The starting design was an 87-residue minibinder directed at a type IV restriction endonuclease Mrr domain-containing protein from Bacillaceae. All structures and binding effects described here were predicted, not measured.

Target: MELLSREKSKKPLDRTRSGFMGECLVLAKLVSLGYTVKFADTTNQKGYDLIILDTDKKIEVKHIQTSEPTSNDSFILKRSQAELDSFDNLVLIISNFTNDNGFNNLKYYIFSNHEIRSIFSNKGTSSGNFTFNLNKEGTKLASTDLSPFQDQWKKI

Starting design: MTEEEFIQLLKEKVKKVGLDSEKFEKDLRKKFEETKDEKNPKEKAKGVVMVIFQAFKPHDNEFFNVALDLFYDVINFIFFEHDKKQQ

Here is the predicted structure of the unmutated complex.
Amino acid sequence: MELLSREKSKKPLDRTRSGFMGECLVLAKLVSLGYTVKFADTTNQKGYDLIILDTDKKIEVKHIQTSEPTSNDSFILKRSQAELDSFDNLVLIISNFTNDNGFNNLKYYIFSNHEIRSIFSNKGTSSGNFTFNLNKEGTKLASTDLSPFQDQWKKI
Amino acid sequence: MTEEEFIQLLKEKVKKVGLDSEKFEKDLRKKFEETKDEKNPKEKAKGVVMVIFQAFKPHDNEFFNVALDLFYDVINFIFFEHDKKQQ
Repeated sequence: MELLSREKSKKPLDRTRSGFMGECLVLAKLVSLGYTVKFADTTNQKGYDLIILDTDKKIEVKHIQTSEPTSNDSFILKRSQAELDSFDNLVLIISNFTNDNGFNNLKYYIFSNHEIRSIFSNKGTSSGNFTFNLNKEGTKLASTDLSPFQDQWKKI
Repeated sequence: MTEEEFIQLLKEKVKKVGLDSEKFEKDLRKKFEETKDEKNPKEKAKGVVMVIFQAFKPHDNEFFNVALDLFYDVINFIFFEHDKKQQ
């Protein structure tokens, strides 16, 4: 097989477009793994982005765009999403969009709702939002080692 | 760019990788017709993304970079061009 010519490195997307791109990328990965998946219905949405049709599992997607060496990159999760069991799994996708390094490596981390709630510092905010910070090395999320969650698609 | 130009852009990319670009174009035009009254650009974009997935589904990850490129084209056309028209 001949690979197509790669485009030049993509520029980072703004927050809204980054969120949608993350949903598309996770959808693509799930389809490639054999899932029958669709986007959440807008009339019923809040707390998840994708749904697995065979099992009705609800998937929340978070996308962190980062560069090397990374700075303080993060995503935010509303308290109500986590506490009301609005999703069954959260998928974190991390992409690296640098001008000099064209990017082909996406990293996926799969959490159950329980696991993502266990990562919360329950000293939490009064604002109803929780911030999940990626460390500089890209190996920890909110001080929790990411390696146990990498590519854990069997949880879905 | 116009909707017609966008359709031809995507069709050519699908053709370039050896997929059925005629069926893809037909499905894409049907999706645009189905969503002609959709005011939410994200909802319209979701529909177009699903047409792309249907075209690529049998061919799995080896065409991932083409799918990624098409997702950028969808984002650039529907979100940005549509917002411009609403101003």

The binder engaged the target mainly through helices 3 and 4. Its Ala45, Lys46, Val49, Met50 and Phe53 covered a hydrophobic surface comprising target Phe20, Cys24, Leu27, Ala28 and Phe39, while its Leu68, Phe71, Tyr72 and Ile75 lay around target Met21 and Leu25. Binder Lys42, Asp69 and Asp83 formed salt bridges with target Glu23, Lys10 and Arg17, respectively. Each candidate was made from, and compared with, the parent sequence, meaning the best design up to that point.

## Candidate 1

Together, K46V, L68I and Y72K were a predicted setback. Val46 kept target Phe20 and Phe39, and Ile68 kept target Leu25 while adding Phe103. Lys72 also reached target Phe103 but lost Lys10 and Leu13. A positive charge among hydrophobic residues may have been costly, although no substitution was isolated.

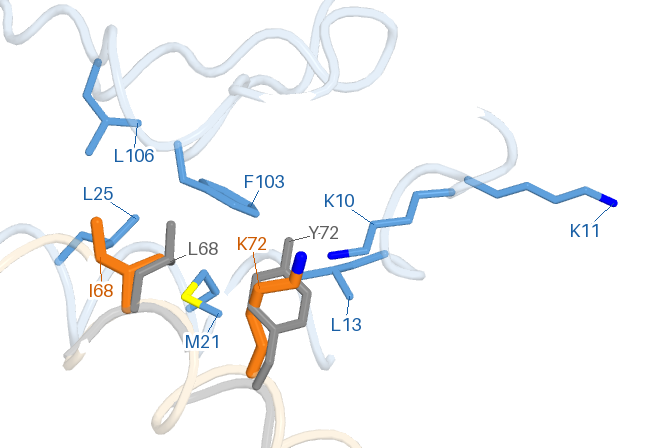
Y72K and L68I near target Lys10, Leu13, Met21, Leu25 and Phe103, with old side chains gray, new ones orange and target residues blue. Dashes in these pictures mark polar contacts in a single prediction; the text counts only contacts that most of the models share.

## Candidate 2

Under V66I, predicted affinity was essentially unchanged. Either branched side chain on helix 4 touched target Leu4, and the extra carbon found no new partner.

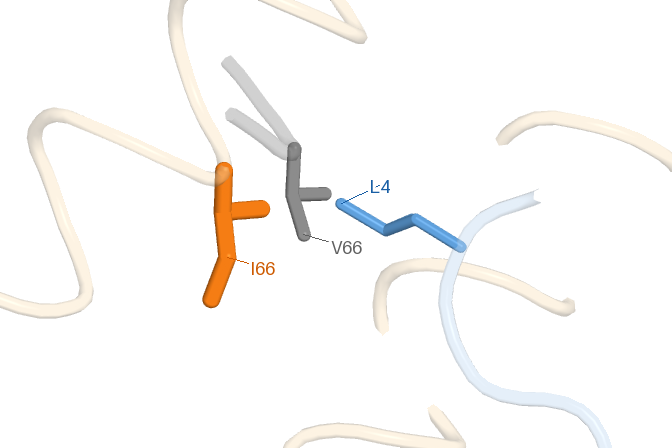
V66I beside target Leu4.

## Candidate 3

The computed effect of D69G was neutral. Glycine removed both the salt bridge to target Lys10 and a like-charge approach to target Glu7, so lost attraction and relieved repulsion may have offset each other.

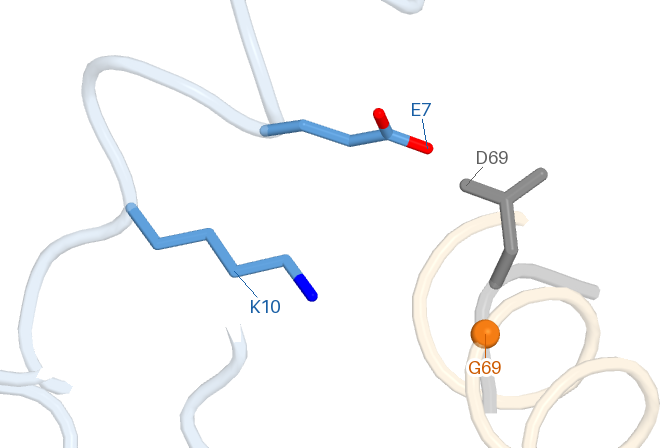
D69G beside target Glu7 and Lys10.

## Candidate 4

A45M, M50V and F71W amounted to a large predicted setback. The original residues had met target Phe20, Phe39 and the Met21/Cys24/Ala28 patch, respectively. The candidate could not be placed reliably, leaving its contacts unknown. Crowding by methionine or tryptophan was one possible cause.

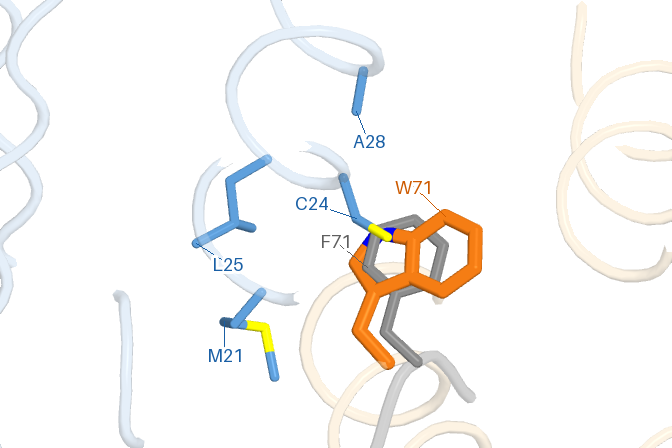
F71W with target Met21, Cys24, Leu25 and Ala28.

## Candidate 5

Under A45N, K46L and V49W, predicted affinity fell sharply. All three original helix 3 residues had rested against target Phe20, and no dependable binding arrangement emerged after substitution. Polar asparagine or bulky tryptophan may have disrupted this hydrophobic fit.

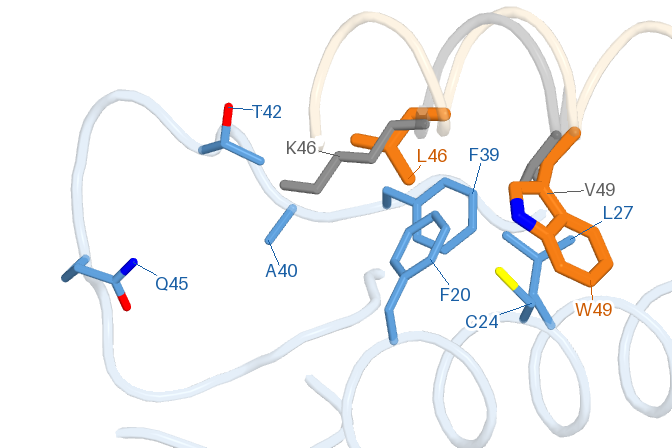
K46L and V49W with target Phe20, Cys24, Leu27 and Phe39.

## Candidate 6

K46Y alone was unfavorable for modelled binding. Lysine had lain against target Phe20 and Phe39, whereas tyrosine kept Phe39 but exchanged Phe20 for Leu27. The slender, flexible lysine chain probably suited the aromatic pair better than a rigid ring.

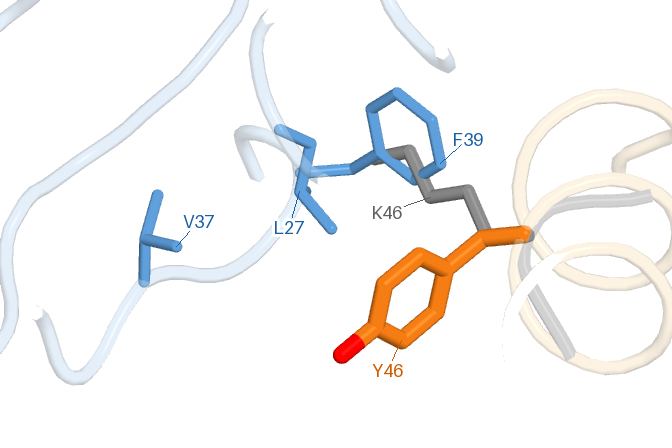
K46Y near target Leu27, Val37 and Phe39, with the old binder overlaid on the new pose.

## Candidate 7

V49I was a predicted improvement and was carried forward, displacing the starting design as the parent sequence. Like valine, isoleucine contacted target Phe20, Cys24 and Phe39 from helix 3. Its additional carbon plausibly filled that hydrophobic space more completely without adding much bulk.

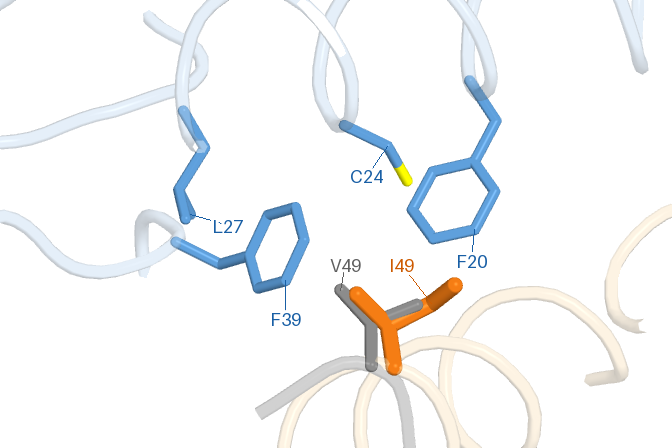
V49I among target Phe20, Cys24, Leu27 and Phe39.

## Candidate 8

With F53L, N65D and Y72L, expected affinity stayed about level. Leu53 retained target Leu27 and Ala28, and position 65 still lacked a consistent partner. Leu72 kept target Leu13 and Phe103 but lost Lys10 and the hydrogen bond to the Lys11 backbone. Preserving the hydrophobic contacts may have been sufficient.

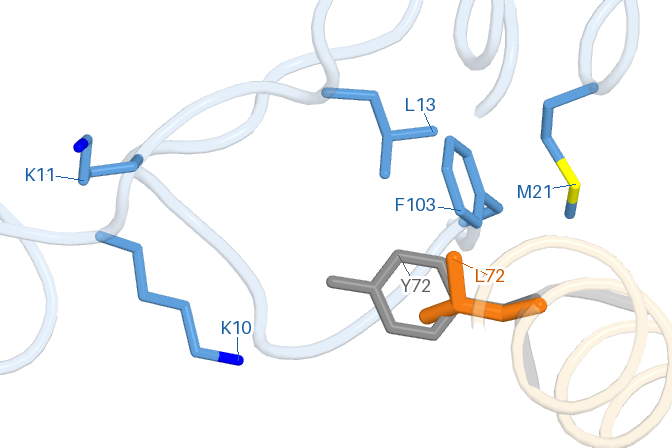
Y72L near target Lys10, Lys11, Leu13, Met21 and Phe103.

## Candidate 9

The effect of N76D on predicted binding was unfavorable. Asparagine on helix 4 had grazed target Leu13 and Arg17, while aspartate made no lasting contact despite the nearby positive charge. Such faint contacts did not clearly explain the decline.

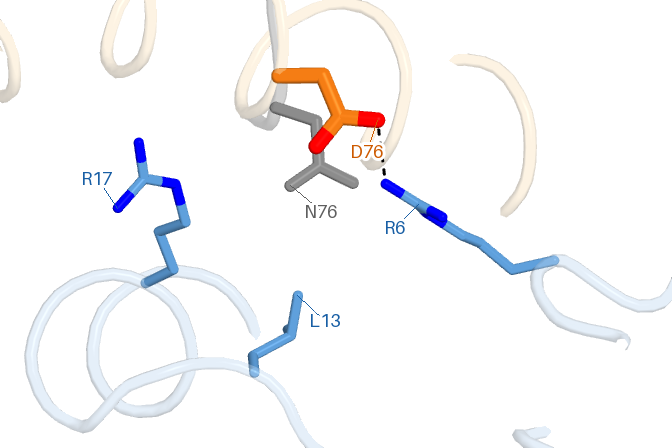
N76D near target Arg6, Leu13 and Arg17.

## Candidate 10

F80D gave a computed improvement and joined V49I in the parent sequence. Phenylalanine had only brushed target Arg17, whereas aspartate formed a salt bridge with it. Elsewhere, binder Glu43 gained a hydrogen bond to target Thr42, and binder Phe79 lost target Thr16 and Phe20. One helical turn beyond position 76, a carboxylate was apparently better placed to meet the arginine.

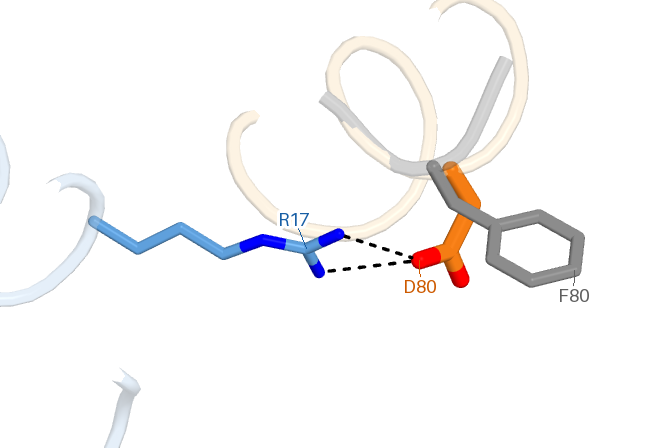
F80D beside target Arg17.

## Candidate 11

Under F79Y, modelled affinity held roughly steady. Both rings lay against target Arg17, and the added hydroxyl gained no interaction with the target.

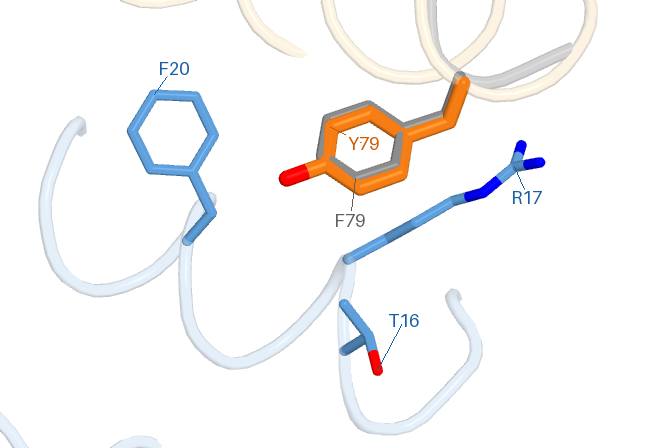
F79Y near target Thr16, Arg17 and Phe20.

## Candidate 12

The combination of F53V, D60L and L68V was favorable for predicted binding, and all three entered the parent sequence. Asp60 on helix 4 had lacked a stable partner, but leucine reached target Ala28, Val31 and Ser32. Val53 kept target Leu27 and traded Ala28 for Val31, while Val68 kept target Leu25 and added Phe103. Binder Met50 also gained target Leu27. The broader hydrophobic coverage probably helped, though no single substitution could be credited.

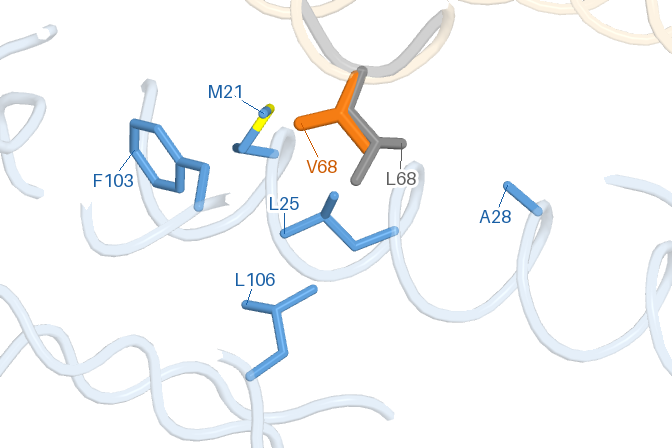
L68V among target Met21, Leu25, Ala28, Phe103 and Leu106.

## Candidate 13

Y72V was a neutral change in the predictions. Valine kept target Phe103 and gained Met21, but lost Lys10, Leu13 and the backbone hydrogen bond to Lys11. As in candidate 8, a smaller hydrophobic residue seemed able to replace the tyrosine.

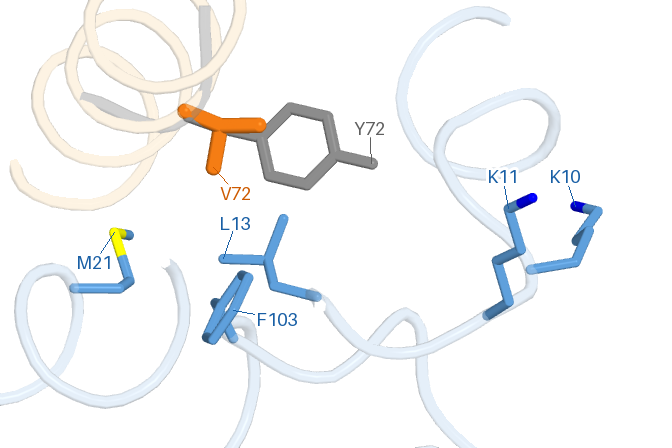
Y72V near target Lys10, Lys11, Leu13, Met21 and Phe103.

## Candidate 14

With F71I, computed affinity remained about the same. Isoleucine retained target Met21 and Cys24 but no longer reached Ala28. Gains by binder Tyr72 at target Met21 and binder Phe79 at target Phe20 may have compensated, although binder Ile49 lost its contact with that phenylalanine.

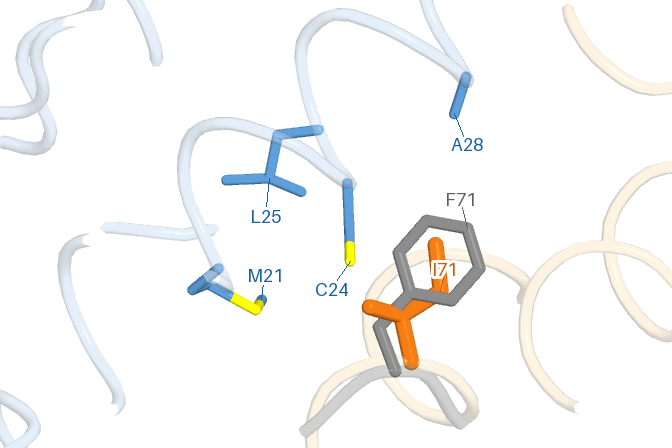
F71I with target Met21, Cys24, Leu25 and Ala28.

## Candidate 15

The joint effect of N61D, A67L and V68A was neutral for predicted binding. Asp61 turned a marginal contact with target Ser32 into a hydrogen bond, and Leu67 came just within reach of target Ala28. Ala68 lost target Phe103 and only skimmed Met21 and Leu25. Binder Phe64 and Phe71 both picked up target Leu25, possibly making up for the shorter side chain.

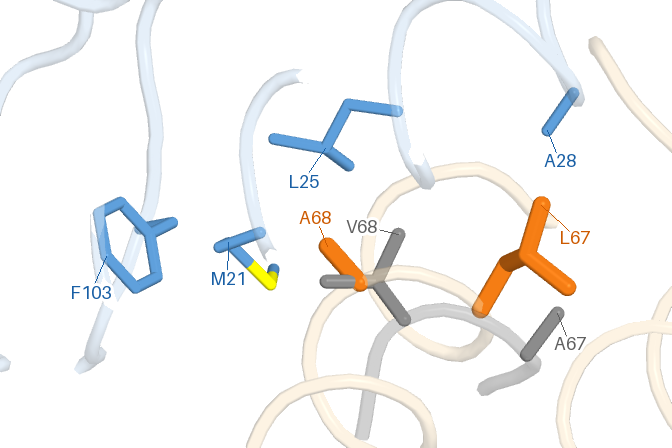
V68A and A67L near target Met21, Leu25, Ala28 and Phe103.

## Candidate 16

G47P, F63L and V68T were also predicted to be a neutral change. Positions 47 and 63 had no persistent target contact before or after. Threonine, similar in shape to valine but more polar, kept target Leu25 and lost Phe103. Binder Phe64 and Phe71 again gained target Leu25, perhaps balancing that loss.

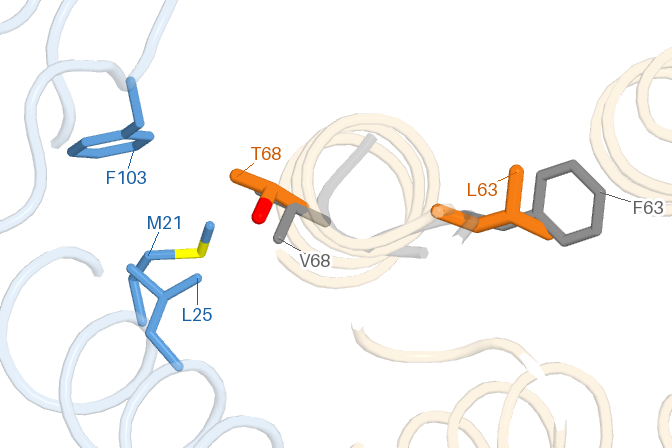
V68T and F63L with target Met21, Leu25 and Phe103.

## Final design and target preferences

Candidate 12 was the best design overall. It carried V49I, F53V, D60L, L68V and F80D, had a confidently modelled interface, and ranked far above the starting design in predicted binding.

Final design: MTEEEFIQLLKEKVKKVGLDSEKFEKDLRKKFEETKDEKNPKEKAKGVIMVIVQAFKPHLNEFFNVAVDLFYDVINFIFDEHDKKQQ

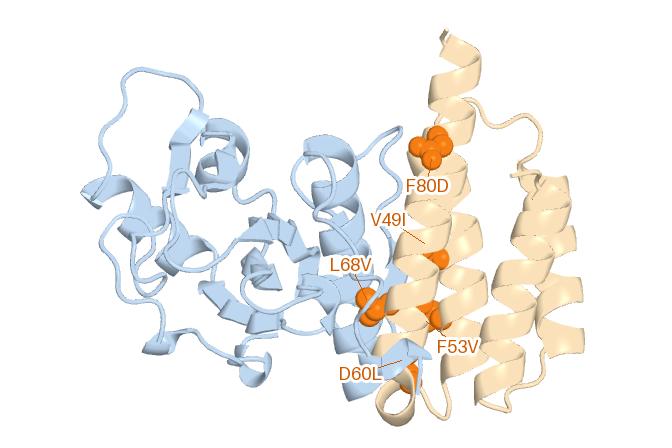
The final complex, with the target pale blue, the binder pale orange and side chains that differ from the start as orange spheres.

The predictions favored a hydrophobic interface bordered by complementary charges. On binder helix 3, this meant lysine at 46 and isoleucine at 49 against target Phe20 and Phe39, flanked by a small Ala45 and by Met50. On helix 4, nonpolar residues at 64, 68, 71 and 75 followed the target helix bearing Met21, Leu25 and Ala28. Leucine at 60, favored together with valines at 53 and 68, extended coverage to target Val31. Smaller aliphatic residues were tolerated at 71 and 72. At the edges, binder Lys42 paired with target Glu23, and binder Asp80 and Asp83 with target Arg17, whereas the salt bridge from binder Asp69 appeared dispensable.

The predictions disfavored tyrosine at binder position 46 and aspartate at 76. They also argued for caution with tryptophan at 49 or 71, larger residues at 45 and lysine at 72, although these were tested only alongside other substitutions.